# Designing an antibody against a DUF6894 protein

A helix glutamate, beside a greasy patch ringed by charged loops, marks this site on a DUF6894 domain-containing protein from Hyphomicrobiales. All structures and outcomes here are computed, with no experimental check.

Target: MPRYYFNIDDGRRLLRDEDGTEFATEEAMRADASRLLPEIARDEIRGEGTRELSLAVRDEAGRDVFAARLAFTAEGPAPSDPSG

Starting antibody Fv: VH: EVQLQESGPSLVKPSQTLSLTCSVTGDSVSDNGWSWIRKFPGNKLEYMGYILVPGLKKYHPSLKSRISITRDTSKNQYYLQLNSVTTEDTATYYCASFSGVVWGAGTTVTVSS VL: DIVLTQSPATLSVTPGDSVSLSCRASQSVDDYLHWYQQKSHESPRLLIKYADELMSGIPSRFSGSGSGTDFTLSINSVETEDFGMYFCQQYDFPSFTFGGGTKLEIK

Predicted structure:
């Protein structure tokens, strides 16, 4: 089965996937890949400012086969209650 | 409800490999991220590493040369392998969800001659 | 790597006292800091996530504050079930670390 490598960059640190994971199809890989950034980010995105996570997926030949970016920007005063 | 249970030896000799299993119920092991954490005598915790949904792994830098975290979807389990143990690896080992919300009960491993 | 320093190492109090436990990070972790309680012979229990978000089922006498490098866990009117170890954990991906812990014990 094809093996893919998931590399994540949060702008400060790089997490390099040295082992990789086998998937039966590219569709199965993309399904798991699409859940990776939200899995990490649901606990990462807080407060004001900008936070960005980048995913680059490579195959065994080192070719980029999928990429994703999750960006969050919040501005203005910290809310005390919902303001409309 | 997700439940986690550690299993493995309680005594390991120095220089051997420590192998632990975490059995997962109430979720598929491939549908979440999972961690290994240990508590040393003296109440110090160490986050050993994790495995995420696509199989992406991260290990504590001091353990990187001798740790492996893997999973087996057919058994719904994930594993810790720690090579070349010393007495300093004596600890209670916990499996936990990546979020830290669900923890196993822990298993105490003593490394001694 | 990010180092978390908890102080004091041990805090001896009488039930009914109010206390504050400190956690200091070697570099900013924004608000990506969690607090755990661990009682004797139990697994760690997540009390507070993201510095100040109290987990469901945790008594309101627990609260958290801080951001960046300086964080505080406060317990208003300590109860006998509160004694045990308290750990902070930085949750700033991709590396997670624990503080050295504070032991809360009966005076």
């Amino acid at each position: 089965m094809p093996r893919y490598y998931f590399n994540i960059d949060d702008g400060r640190r790089l997490l390099r996937d040295e082992d990789g994971t086998e998937f039966a199809t590219e569709e199965a890989m993309r399904a798991d890949a699409s859940r990776l950034l939200p899995e990490i980010a649901r606990d990462e995105i807080r407060g004001e400012g900008t936070r960005e996570l980048s995913l680059a997926v490579r195959d065994e030949a080192g070719r980029d086969v999928f990429a994703a970016r999750l960006a969050f920007t919040a501005e203005g005063p910290a809310p005390s209650d919902p303001s409309g | 409800e997700v439940q986690l249970q550690e299993s493995g030896p309680s005594l390991v000799k120095p220089s051997q490999t420590l192998s632990l299993t975490c059995s997962v119920t109430g979720d598929s092991v491939s549908d979440n991220g999972w961690s290994w954490i240990r508590k040393f005598p003296g109440n110090k915790l160490e986050y050993m590493g994790y495995i995420l949904v696509p199989g992406l792994k991260k290990y504590h830098p001091s353990l990187k040369s001798r740790i492996s975290i893997t999973r087996d979807t057919s058994k719904n389990q994930y594993y810790l392998q720690l090579n070349s143990v010393t007495t300093e690896d004596t600890a209670t080992y916990y499996c936990a969800s990546f979020s830290g919300v669900v923890w196993g009960a822990g298993t105490t491993v003593t490394v001694s001659s | 790597d990010i180092v978390l320093t908890q102080s004091p190492a041990t805090l001896s109090v009488t039930p009914g006292d109010s206390v504050s436990l400190s956690c200091r990070a070697s570099q900013s972790v924004d608000d990506y800091l969690h607090w755990y309680q661990q009682k004797s012979h139990e697994s760690p229990r997540l009390l507070i996530k993201y510095a100040d978000e109290l987990m469901s089922g945790i008594p309101s006498r627990f609260s958290g504050s801080g951001s960046g490098t300086d964080f505080t866990l406060s317990i208003n009117s300590v109860e006998t079930e509160d004694f045990g170890m308290y750990f902070c954990q930085q949750y700033d991906f991709p590396s997670f670390t624990f503080g050295g812990g504070t032991k809360l014990e009966i005076k």

H: and L: mark the antibody's heavy and light chains, each numbered sequentially; unprefixed residues are the target's. Each design is built on and compared with the current lead, initially the starting antibody.

## L:Y50F and L:P94V

L:Y50 in CDR-L2 hydrogen-bonds to D43 and lies against R46, while L:P94 in CDR-L3 touches R13 and L15. What do phenylalanine and valine do here?

Predicted affinity is higher, making this the current lead. L:F50 still touches D43 and R46 without hydrogen bonding, and L:V94 meets R13. The contacts don't explain the gain.

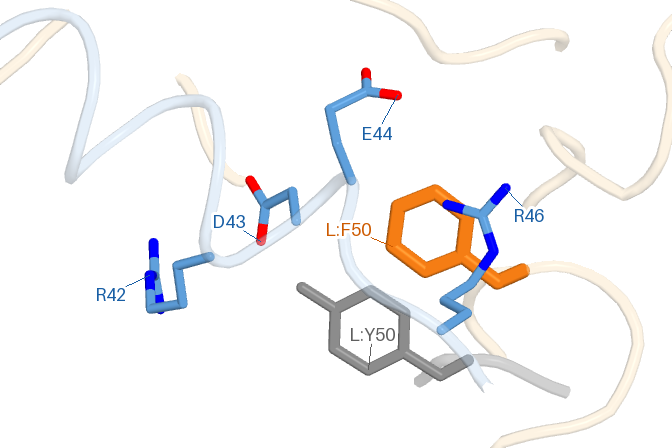
L:Y50F near D43 and R46, with the old side chain gray, the new one orange and target residues blue. Here and below, any dashes link polar atoms that lie close in one sampled model; a bond that most other predictions lack is treated as absent in the text.

## H:P54L and L:Y32L

H:P54 in CDR-H2 rests on F6, D32 and L36, and L:Y32 in CDR-L1 hydrogen-bonds to E44. How does leucine fare at both?

Predicted affinity is much lower. H:L54 additionally reaches A33, but a neighbouring backbone bond to T21 disappears, and L:L32 only grazes the target. Crowding, the lost E44 bond or both could be responsible.

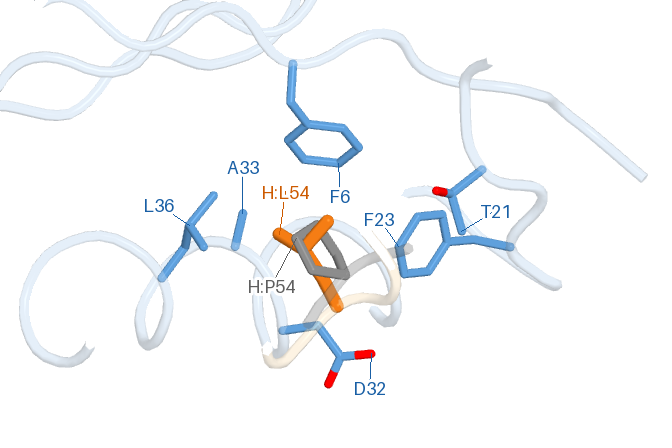
H:P54L beside F6, D32, A33 and L36.

## H:P54A

What if that proline against F6, D32 and L36 becomes alanine?

The current lead passes to this design, whose predicted affinity is higher. H:A54 keeps F6 and D32 and bonds to T21 through its backbone, while H:V53 picks up L36. A small residue probably lets the loop settle closer.

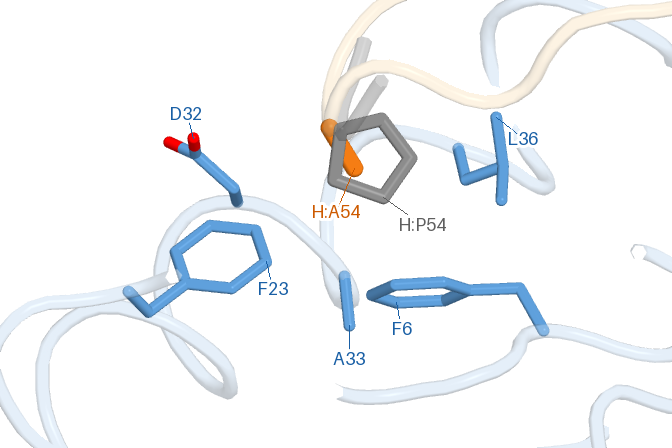
H:P54A beside F6, D32 and L36.

## L:V94E

L:V94 now lies against R13 and L15. What happens with glutamate?

Predicted affinity is lower. L:E94 bonds to the R16 backbone but leaves both former partners, and CDR-L3 loses links to R12 and D43. An acid may unsettle the loop here.

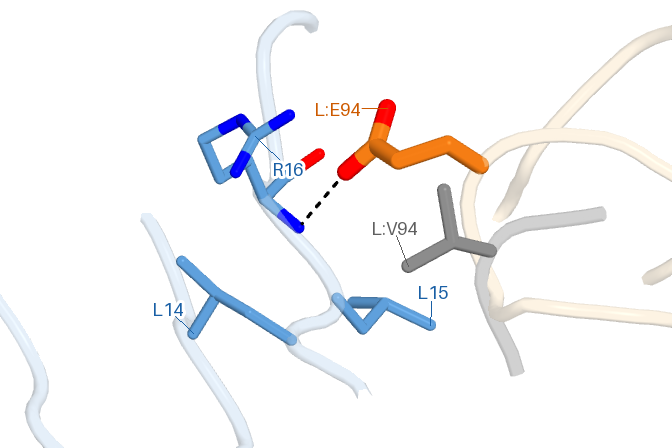
L:V94E near L15 and R16, with the old binder overlaid on the new pose.

## L:D31Y and L:S95Y

L:D31 in CDR-L1 forms a salt bridge with R46, and L:S95 in CDR-L3 brushes R13. How do tyrosines compare?

They give lower predicted affinity. L:Y31 leans on R46, and L:Y95 finds no stable partner. Losing the charge pair is a plausible cost, though neither change is tested alone.

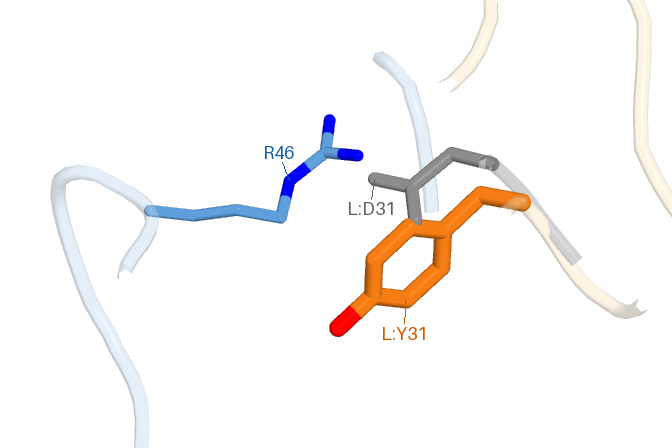
L:D31Y beside R46.

## H:L52H and L:E53W

H:L52 in CDR-H2 covers L36, E39 and I40, and L:E53 in CDR-L2 touches R46. What do histidine and tryptophan bring?

Predicted affinity is about the same, so the current lead stays. H:H52 gives up L36, and L:W53 keeps R46. New light-chain links to D43, R46 and R13 may offset lost backbone bonds to E39.

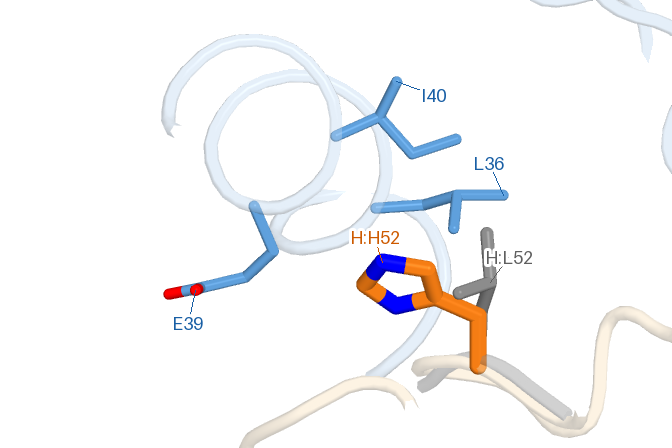
H:L52H beside L36, E39 and I40.

## H:K58N and H:S99H

H:K58 in CDR-H2 touches L15, while H:S99 in CDR-H3 hardly reaches D43. What follows with asparagine and histidine?

With higher predicted affinity, this becomes the current lead. H:N58 keeps L15. H:H99 lies against R42 and D43 and hydrogen-bonds to D43 and the E39 backbone. Filling this polar gap plausibly helps, though the asparagine may contribute too.

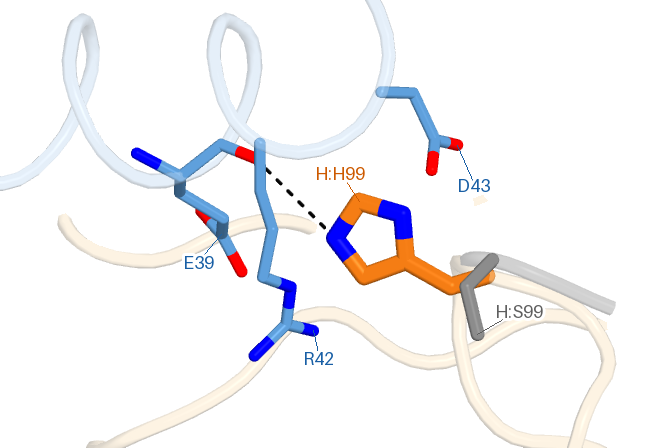
H:S99H beside E39, R42 and D43.

## H:G33H and H:L56Y

H:G33 in CDR-H1 bonds to E39 through its backbone, and H:L56 in CDR-H2 sits among I8, L15, D17 and L36. How do rings fare here?

Predicted affinity is far lower, and the model finds no reliable placement for the antibody. Either larger side chain might be too bulky.

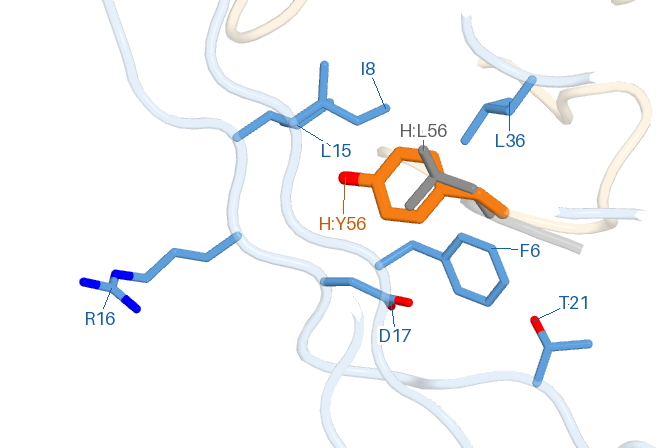
H:L56Y with I8, L15, D17 and L36.

## H:L52D, H:G55T and H:L56T

Both leucines cover the greasy patch around L36, and the H:G55 backbone bonds to T21. What does a more polar CDR-H2 do?

The antibody shifts position, with much lower predicted affinity. H:D52 ends up at R13, neither threonine holds a contact, and H:V53 leaves L36 and E39. The patch probably needs nonpolar cover, although losing glycine could also distort the loop.

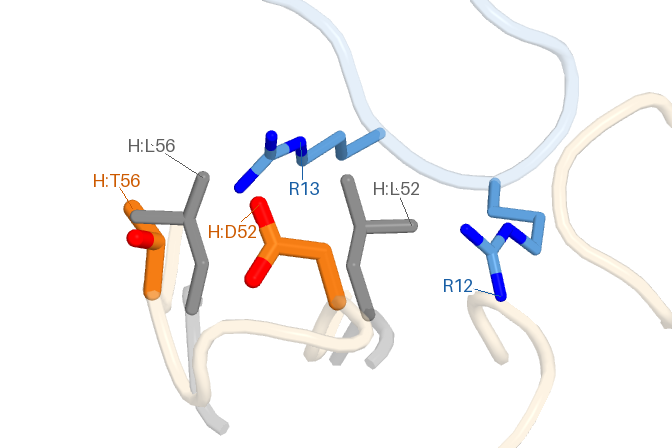
H:L56T and H:L52D with R12 and R13, the old binder overlaid on the new pose.

## L:D92N

L:D92 in CDR-L3 lies against R13 in a salt bridge. What does removing its charge do?

Predicted affinity is essentially unchanged, and the current lead keeps aspartate. L:N92 still touches R13, suggesting that the bridge adds little, perhaps because water competes for it.

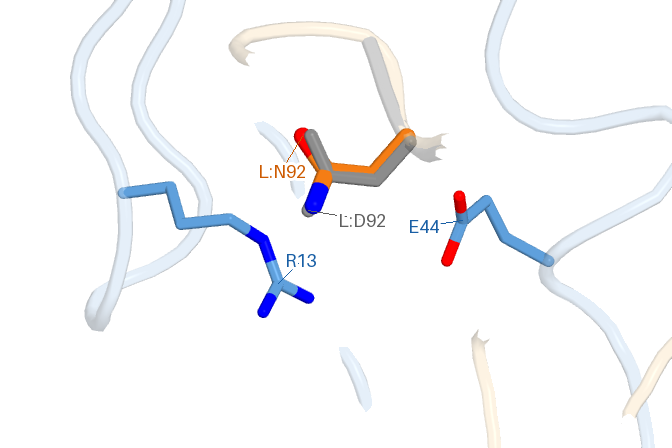
L:D92N near R13 and E44.

## H:L56P, H:V101D and L:F93I

H:L56 touches I8, L15, D17 and L36; H:V101 in CDR-H3 has no stable partner; and L:F93 in CDR-L3 meets I8, D10, L15, I40 and L53. How do proline, aspartate and isoleucine compare?

Predicted affinity is higher, and all three enter the current lead. H:P56 covers F6, I8 and L36, and H:D101 forms a salt bridge with R42. L:I93 keeps L15 and I40, adds R13 and bonds to D10 through its backbone. Compact packing and charge pairing could both help, but their shares are unknown.

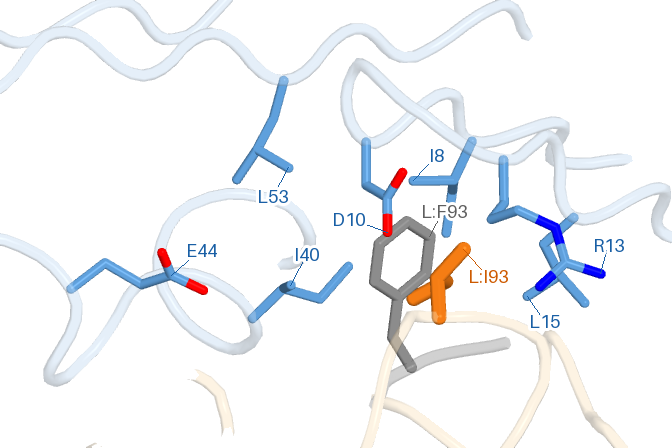
L:F93I among D10, R13, L15 and I40.

## H:H99R and L:F50Y

H:H99 bonds to the E39 backbone and touches R42, while L:F50 rests on D43 and R46. What comes of arginine and a restored tyrosine?

Much lower predicted affinity results. L:Y50 keeps the same partners. H:R99 bonds to the E39 and I40 backbones but brings positive charge near R42, whose bridge to H:D101 disappears. Backbone bonds from H:G33 and H:V53 to E39 go too. Repulsion is a likely contributor.

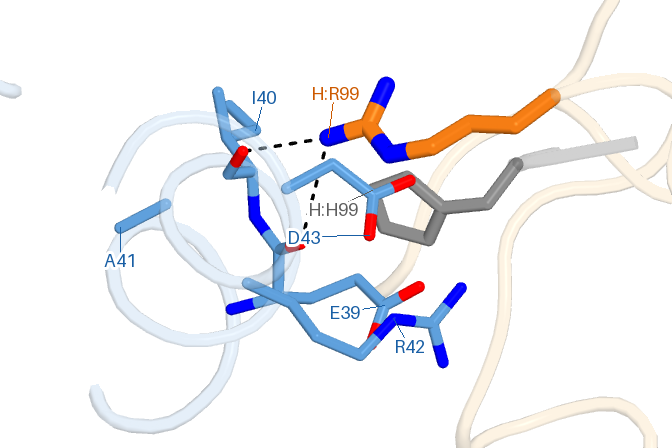
H:H99R near E39, I40 and R42.

## H:L52H, L:K49N and L:I93Y

H:L52 covers L36 and I40, framework residue L:K49 pairs with D43 near R42, and L:I93 touches D10, R13, L15 and I40. How does this trio of changes fare?

Predicted affinity is far lower, with no dependable binding position. H:L52H was tolerated earlier, so the lost charge pair or the tyrosine is more suspect, though the surroundings have since changed.

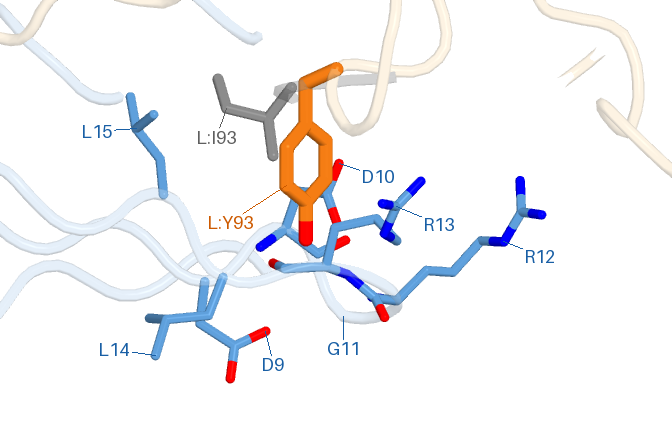
L:I93Y near D10, R13 and L15, overlaid on the earlier design's pose.

## L:Y91K and L:V94R

In CDR-L3, L:Y91 now has no lasting contact, and L:V94 touches R13 and L15. What do positive charges do?

Predicted affinity barely moves, so neither is kept. L:K91 bonds to R12 through its backbone, and L:R94 retains only R13. New CDR-L1 contacts with R12 may balance the loss of a bridge between H:K57 and D19.

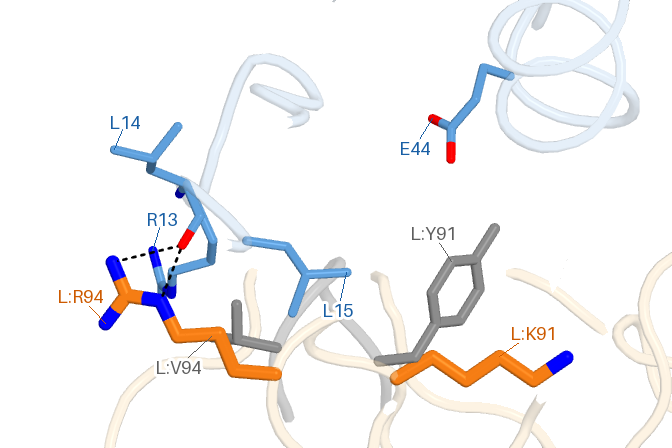
L:V94R and L:Y91K near R13, L15 and E44.

## H:P56A, H:H99R and L:V94E

H:P56 covers F6, I8 and L36, H:H99 meets E39 and R42, and L:V94 touches R13 and L15. What happens when all three change?

This design has much lower predicted affinity. H:A56 retains only F6, and L:E94 only R13. H:R99 pairs with D43 but again sits near R42, and the H:D101 bridge is again lost. Repulsion, thinner packing and a glutamate already unfavorable alone could all contribute.

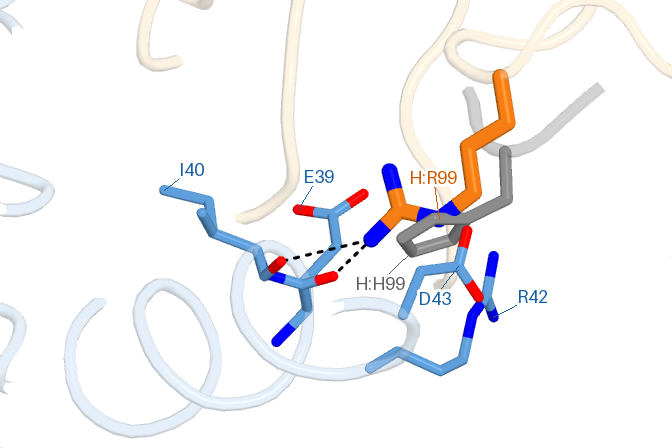
H:H99R near E39, R42 and D43.

## What this target wants

The best design carries H:P54A, H:L56P, H:K58N, H:S99H, H:V101D, L:Y50F, L:F93I and L:P94V. Its predicted affinity is far higher than the starting antibody's, and its interface is modelled with confidence.

Final sequence: VH: EVQLQESGPSLVKPSQTLSLTCSVTGDSVSDNGWSWIRKFPGNKLEYMGYILVAGPKNYHPSLKSRISITRDTSKNQYYLQLNSVTTEDTATYYCASFHGDVWGAGTTVTVSS VL: DIVLTQSPATLSVTPGDSVSLSCRASQSVDDYLHWYQQKSHESPRLLIKFADELMSGIPSRFSGSGSGTDFTLSINSVETEDFGMYFCQQYDIVSFTFGGGTKLEIK

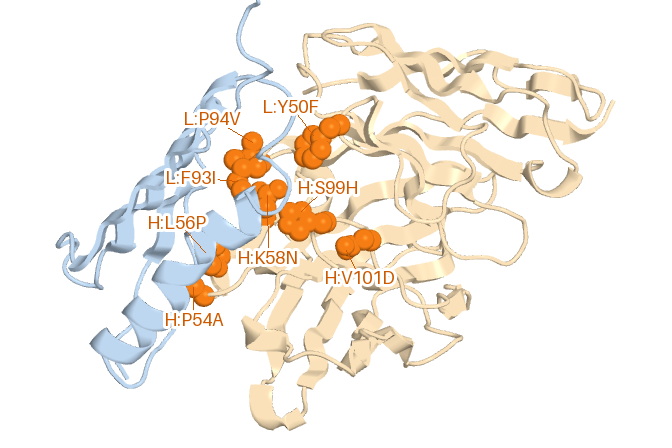
The final complex, with the target pale blue, the binder pale orange and changed side chains as orange spheres.

The predictions favor compact nonpolar side chains over F6, I8, L15, L36 and I40, supplied by H:L52, H:V53, H:P56 and L:I93, with L:V94 alongside. They favor a small residue at H:54 and retain the backbone bonds from H:G33 and H:V53 to E39.

Around the rim, the favored arrangement has histidine at H:99, acids at H:D31, H:D101 and L:D31 facing R35, R42 and R46, and L:K49 facing D43. Aromatic L:Y32 and L:F50 lie against E44 and D43 respectively. The charge at L:92 appears dispensable.

The predictions disfavor glutamate at L:94 and, less certainly because these came in combinations, arginine at H:99, a strongly polar CDR-H2, and added bulk at H:33, H:54, H:56 or L:93.